# Reading an antibody interface on a bacterial cytoskeletal protein

The surface this antibody covers is a patch of strands and proline-rich loops on a bacterial polymer-forming cytoskeletal protein. Much of it is nonpolar, with a few hydroxyl groups and an arginine. The binder is an Fv, a paired heavy and light variable domain, with residues numbered sequentially along each chain. Every structure and change in binding here is computed, not measured.

Target sequence: MSDVIVIDGDMTTFKPSFGAATVVVRPGRITASGKARVLGKLACVVGDETSVSVAGCMYSAGPYSIPGTGTLSIASLAANQQAGTCQTGSKKLLLKGGSFTARFTVSVPAMQPPPGPGSPIPDPTPTYSGSGSFVATDATVKAG

Starting design: VH: EVQLQQSGAELVRPGALVKLSCKASGFTFTSSFIHWVKQRPEQGLELIGWIYPKYGYAIYDPKFQDKASITADTSSNTAYLQLSSLTSEDTAVYYCARDEDVYLAYWGQGTTLTVSS VL: DIKMTQSPSSMSASLGESVTITCKASRDIEDLLSWYQQKPWKSPKTLIYYADELADGVPSRFSGSGSGQDYSLTISSLESDDTATYYCLQSEKRLSTFGSGTKLELK

Backbone model:
């Protein structure tokens, strides 16, 4: 079954739910690492998902209701986001597929407010897992 | 329409205490970070600190830890900057500003404080 | 604490020229840098956020660039209305830090 490939500059979207955390998401953008073209478009390969990084997203999590900030990234691709055969330089082409696993990495912890004149308690969780998807801008390309 | 309306100019004596106000409208005050910024005559901008009004949680630049107290009244959507033990070094324009995400999108008109004997 | 080194401290330029103002952070701030314009006796106005995104209502002759520790504001086709002091601000840490400012005057 062929699927749309991801090309240089394609956007990613992220679901705001990251387990116990809720993130104010922004779209990401993927950058192709190589020079390979498919139907004149600069194609992304497996590994290029590491170029997706969206810093400065606000979040809160459970009792940590004073917002913190962190960075959205792609943690792992789904199998249907990777072409079944090598297409360029022994690397698999990156496919739109379904949903990838996202990671939210805490930069400034959200804070639990104290019940009185104490210090607030920082969120000790360093990362949260979530999901997202690619938004392909050119649906003309197949991989198989 | 987002607005931050600051209190009028103040002329005070050294050693006194002053409380400046910043009344917000057009946004959800309780869940916004309200910043206070100092600008001495012919000088640059300095962050004093900020408050998250819903919980009264305030953070200060260490320079201002013993000088400034930032509070908020959520029933009147007003943030306050209190400055104590005033000296000539406190003569400045003081701005309040609201962040949007991680930048200061909206600014009050500023309040001029003059500390003079 | 993140130190912001802004340069130049002042500059003069002619109408229609391009100028570039720089800010260097003491560590990687991951594009969490904004630029502000302040005219005499006025509050600061946001020009650029996330290093290169133009704020609403700001003319496209203003542009931001940079990454990591090194950032720039470029003003092309200078107009008389651009006479102002410009500040950068880092927002990577909970306490933001302003640059020292750049005063721009037209000849």

## Heavy Tyr52 to Arg

Keep, cut, or indifferent on heavy Tyr52 to Arg? Cut; predicted binding is far worse than in the starting design. The tyrosine lies against target Ile66 and Pro67, while the variant has no reliable docked position. A flexible, charged side chain probably suits this nonpolar spot poorly.

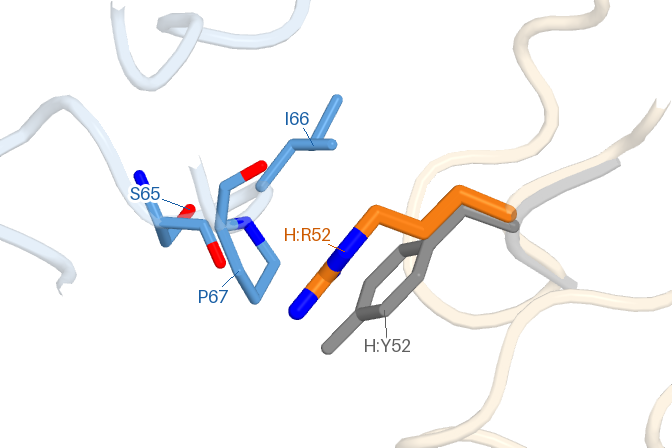
Heavy Tyr52 (gray) to Arg (orange), overlaid on the earlier pose, with target Ser65, Ile66 and Pro67 (blue). The close-ups each come from a single predicted structure, whose polar contacts are dashed; only those that persist from model to model count as bonds in the text.

## Light Arg94 to Ile

Would light Arg94 to Ile impair recognition? Yes, severely, the prediction says. Arginine rests on target Val108 and hydrogen-bonds to the Pro109 backbone. Isoleucine is shorter and cannot make that bond, which may be why no convincing complex emerges.

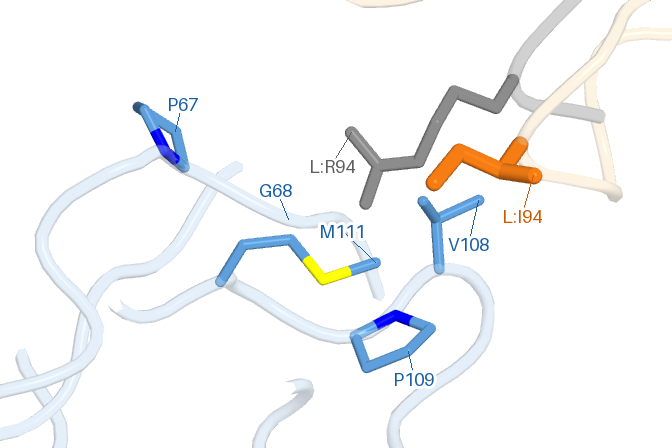
Light Arg94 to Ile, with target Val108, Pro109 and Met111.

## Heavy Tyr55 to Leu

How does heavy Tyr55 to Leu alter the interaction? The modelled interaction is greatly diminished. Tyrosine hydrogen-bonds to target Ser65 and presses against Ile66 and Pro113. With leucine the pose becomes uncertain, suggesting that nonpolar bulk alone is insufficient.

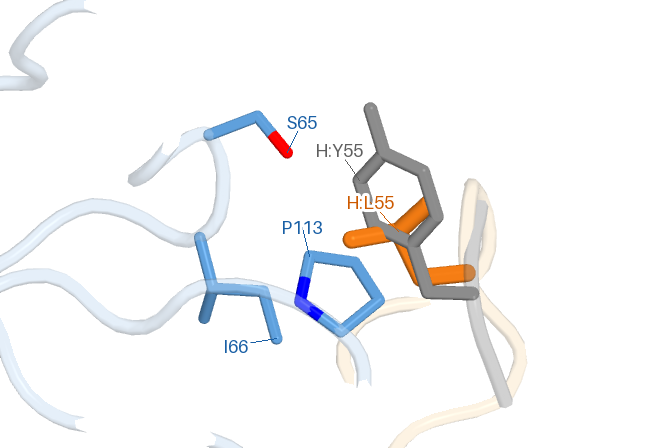
Heavy Tyr55 to Leu, with target Ser65, Ile66 and Pro113.

## Heavy Tyr55 to Asn

What is the impact of heavy Tyr55 to Asn? Strongly negative, by prediction, again without a dependable pose. Asparagine can hydrogen-bond, but probably cannot both reach target Ser65 and cover Ile66 and Pro113 as tyrosine does.

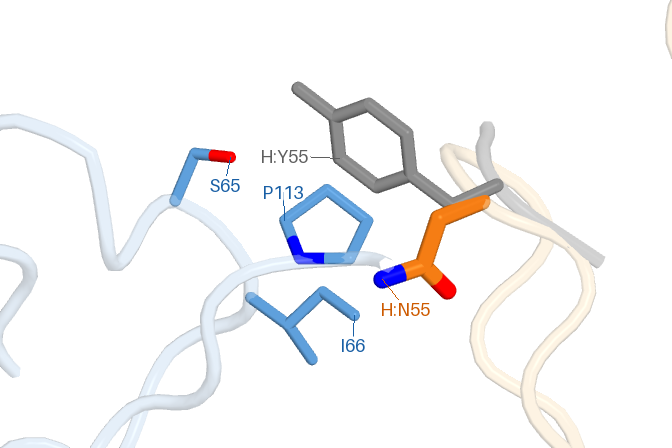
Heavy Tyr55 to Asn, overlaid on the earlier pose, with target Ser65, Ile66 and Pro113.

## Heavy Tyr52 to Asn

Which binds more strongly, heavy Tyr52 to Asn or the best design so far? The latter, by a wide computed margin. The variant finds no settled placement. Like arginine, asparagine removes the ring from target Ile66 and Pro67, so that loss is the likely common cause.

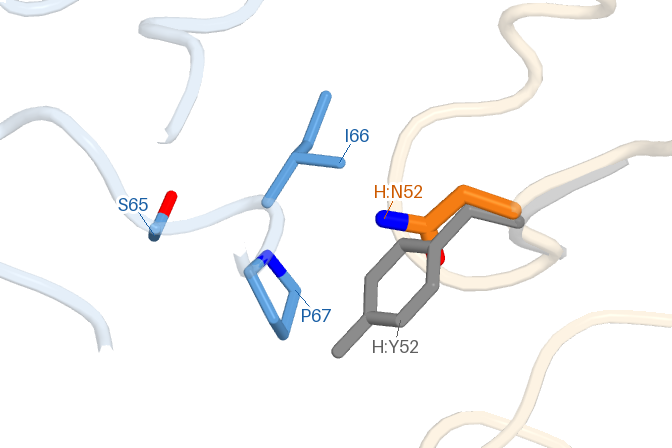
Heavy Tyr52 to Asn, overlaid on the earlier pose, with target Ser65, Ile66 and Pro67.

## Light Leu32 to Phe

True or false: light Leu32 to Phe would outperform the best design so far? False; it is predicted to underperform badly, with no trustworthy pose. Leucine fits against target Ala55 and Gly56, where the strand's backbone is close and a rigid ring may lack room.

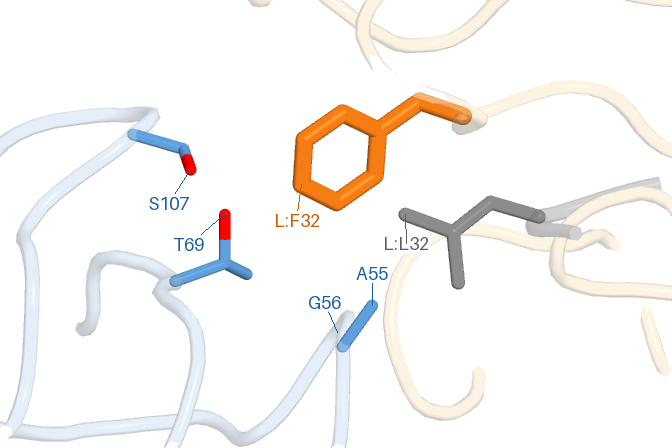
Light Leu32 to Phe, with target Ala55 and Gly56.

## Heavy Ala58 to Thr and light Glu92 to Trp

What is your call on heavy Ala58 to Thr together with light Glu92 to Trp? Keep; predicted binding improves, making this the best design so far. Heavy position 58 has no lasting target contact either way. Light Glu92 only grazes target Val108, whereas tryptophan lays its broad ring against Ser107. That contact could explain the gain, but neither substitution is tested alone.

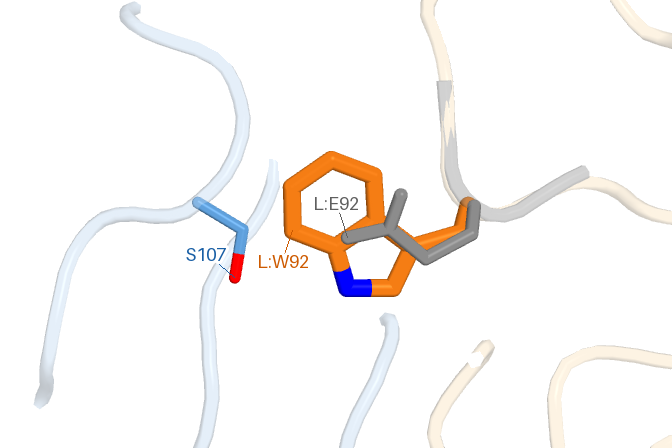
Light Glu92 to Trp, with target Ser107.

## Heavy Tyr57 to Ile

Would recognition suffer with heavy Tyr57 to Ile? Yes, the computed drop is large. Both side chains touch target Ile66 and Pro120, so the contacts do not explain it. A flat ring may simply cover these loops better.

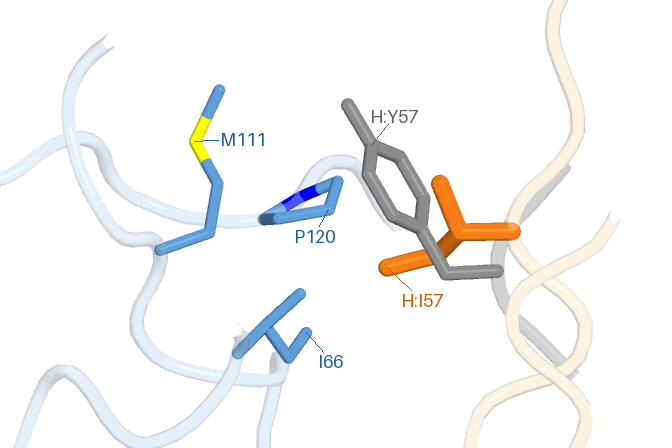
Heavy Tyr57 to Ile, with target Ile66, Met111 and Pro120.

## Light Tyr50 to Asp

What does light Tyr50 to Asp do to the interaction? It weakens it sharply in the model. Tyrosine lies against target Arg26, which aspartate scarcely reaches despite its opposite charge. Heavy Asp101 gains a salt bridge to Arg26 and heavy Tyr55 packs against Ser65, but heavy Phe33 leaves Ile66 and light Arg94 leaves Val108. Charge pairing apparently cannot replace the lost packing.

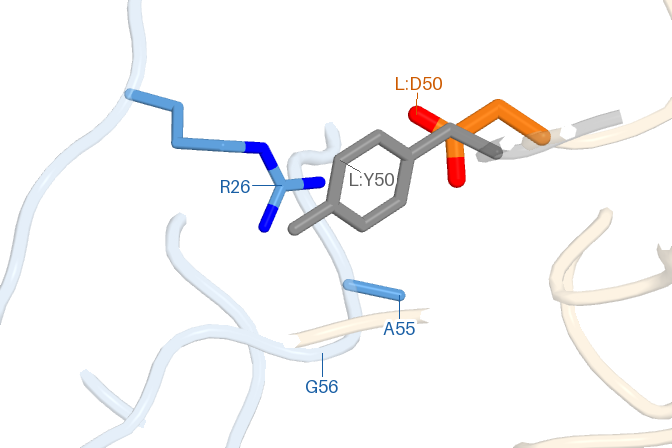
Light Tyr50 to Asp, with target Arg26.

## Light Leu32 to Met and Tyr50 to Arg

How would you describe the impact of light Leu32 to Met with light Tyr50 to Arg? Negative, as predicted binding falls. Methionine keeps target Gly56 but loses Ala55, and arginine still touches target Arg26 while bringing like charges together. Light Glu30 gains a hydrogen bond to Ser107 as light Trp92 loses its contact there. Either substitution could be responsible.

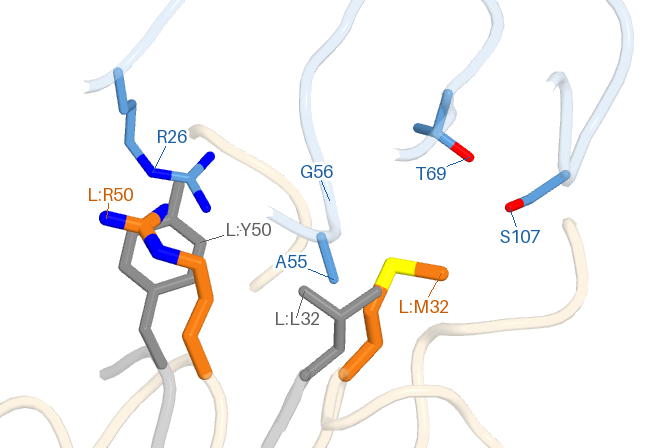
Light Leu32 to Met and Tyr50 to Arg, with target Arg26, Ala55 and Gly56.

## Light Glu30 to Met and Leu32 to His

How does light Glu30 to Met with light Leu32 to His rank against the best design so far? Far below it in predicted binding, with no credible pose. Methionine cannot keep glutamate's hydrogen bond to target Thr71, and histidine puts a polar ring where leucine meets Ala55 and Gly56. Their effects cannot be separated.

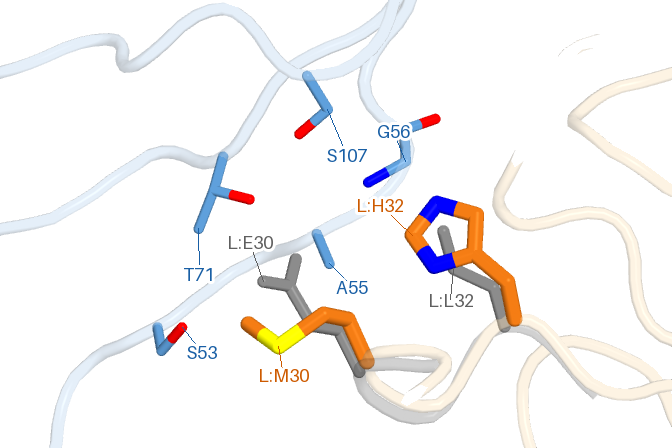
Light Glu30 to Met and Leu32 to His, overlaid on the earlier pose, with target Ala55, Gly56 and Thr71.

## Heavy Asp101 to Asn

True or false: heavy Asp101 to Asn would beat the best design so far? True, by prediction, and it is carried forward. Aspartate brushes target Met58; asparagine also brushes Val24 and Gly56. Heavy Tyr55 gains packing against Ser65 and light Arg94 against Met111, while heavy Phe33 loses Ile66. A neutral amide may sit more comfortably than a charge beside this largely nonpolar patch.

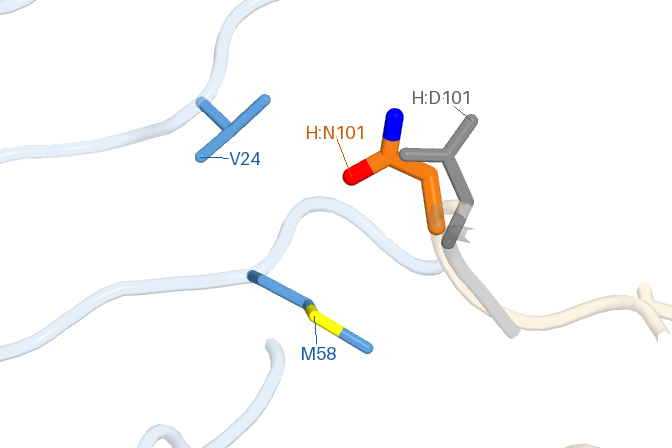
Heavy Asp101 to Asn, with target Val24 and Met58.

## Heavy Phe33 to Pro

Is heavy Phe33 to Pro one to keep, cut, or shrug at? Cut; modelled binding worsens. Phenylalanine bridges target Met58 and Pro67, whereas proline holds no lasting contact, and heavy Val102 also loses Met58. The ring seems to support its neighbor's fit as well.

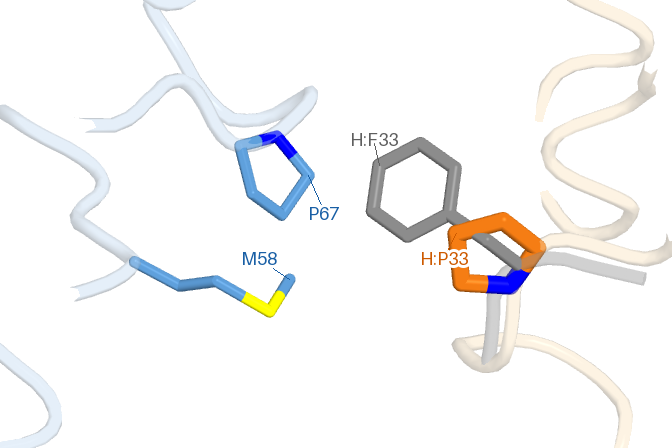
Heavy Phe33 to Pro, with target Met58 and Pro67.

## Heavy Tyr52 to Phe

Would heavy Tyr52 to Phe impair recognition? No; predicted recognition stays about level, and tyrosine is retained. Phenylalanine meets the same target residues, Ile66 and Pro67. Together with the arginine and asparagine variants, this suggests that the ring matters and the hydroxyl is dispensable.

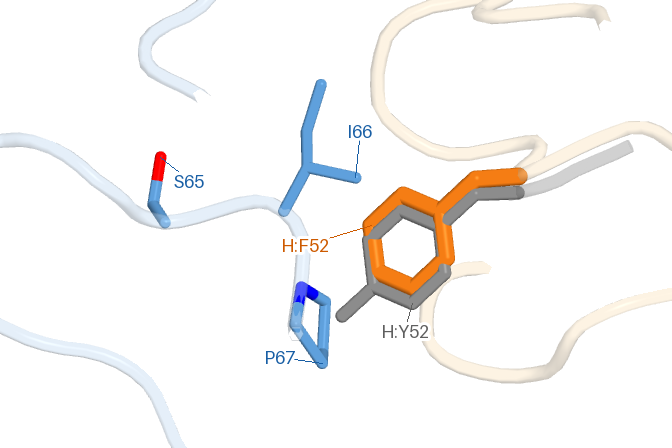
Heavy Tyr52 to Phe, with target Ser65, Ile66 and Pro67.

## Heavy Asn101 to Leu

How does heavy Asn101 to Leu change the interaction? It is much diminished in the prediction. Leucine still skims target Val24 and Met58, but not Gly56. Light Tyr50 gains a hydrogen bond to Arg26, yet packing disappears between heavy Tyr55 and Ser65, heavy Val102 and Met58, and light Arg94 and Met111. Neutrality alone is apparently not enough; asparagine's shape or polarity may help seat the loop.

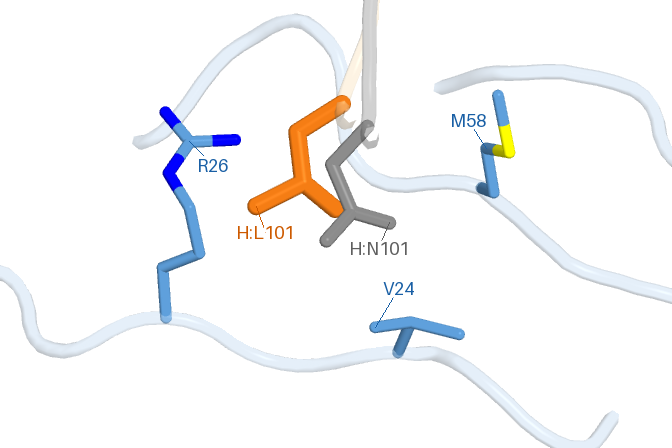
Heavy Asn101 to Leu, with target Val24, Arg26 and Met58.

## Light Glu30 to Lys

What impact does light Glu30 to Lys have? A positive one on computed binding, so it joins the best design so far. The hydrogen bond to target Thr71 goes, and lysine only glances off Ala55, but light Lys93 gains a hydrogen bond to the Ser107 backbone. The benefit may therefore be indirect.

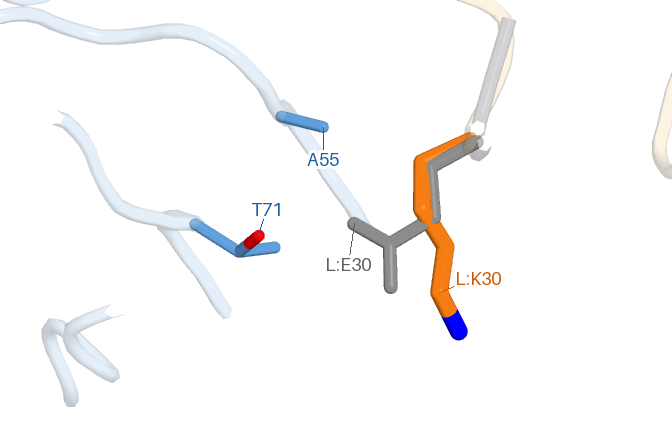
Light Glu30 to Lys, with target Ala55 and Thr71.

## Heavy Val102 to Tyr

Which is stronger, heavy Val102 to Tyr or the best design so far? The existing design, by a large predicted margin. Valine nestles against target Gly56 and Met58, while the variant cannot be placed with confidence. Tyrosine is probably too big for the space.

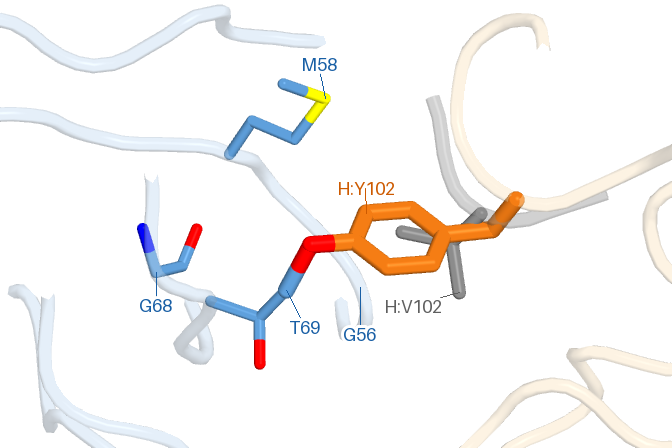
Heavy Val102 to Tyr, with target Gly56 and Met58.

## The resulting design

The best design overall carries heavy Ala58 to Thr and Asp101 to Asn, plus light Glu30 to Lys and Glu92 to Trp. It is predicted to bind far better than the start, with a confidently modelled interface.

Final design: VH: EVQLQQSGAELVRPGALVKLSCKASGFTFTSSFIHWVKQRPEQGLELIGWIYPKYGYTIYDPKFQDKASITADTSSNTAYLQLSSLTSEDTAVYYCARDENVYLAYWGQGTTLTVSS VL: DIKMTQSPSSMSASLGESVTITCKASRDIKDLLSWYQQKPWKSPKTLIYYADELADGVPSRFSGSGSGQDYSLTISSLESDDTATYYCLQSWKRLSTFGSGTKLELK

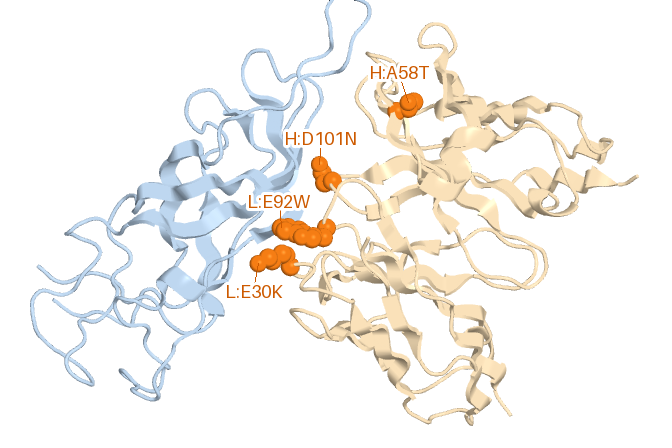
The final complex, target pale blue and binder pale orange, with side chains that differ from the start as orange spheres.

## What this target wants

The predictions favor aromatic rings around target Ile66 and Pro67: Phe at heavy 33, Tyr or Phe at heavy 52, and Tyr at heavy 55 and 57. Against the strand bearing target Ala55, Gly56 and Met58, they favor modest aliphatic side chains, light Leu32 and heavy Val102, with neutral, polar Asn at heavy 101.

Target Arg26 is best served by light Tyr50. Along target Ser107 to Pro109, the preferred arrangement has light Lys93 and Arg94 bonding to the backbone and light Trp92 packing alongside, though tryptophan is only tested with heavy Thr58. Light 30 prefers Lys to Glu.

The predictions argue against replacing the interface's aromatic rings with nonaromatic side chains, crowding target Gly56 with new rings, putting leucine at heavy 101 or isoleucine at light 94, and trading packing for a seemingly complementary charge.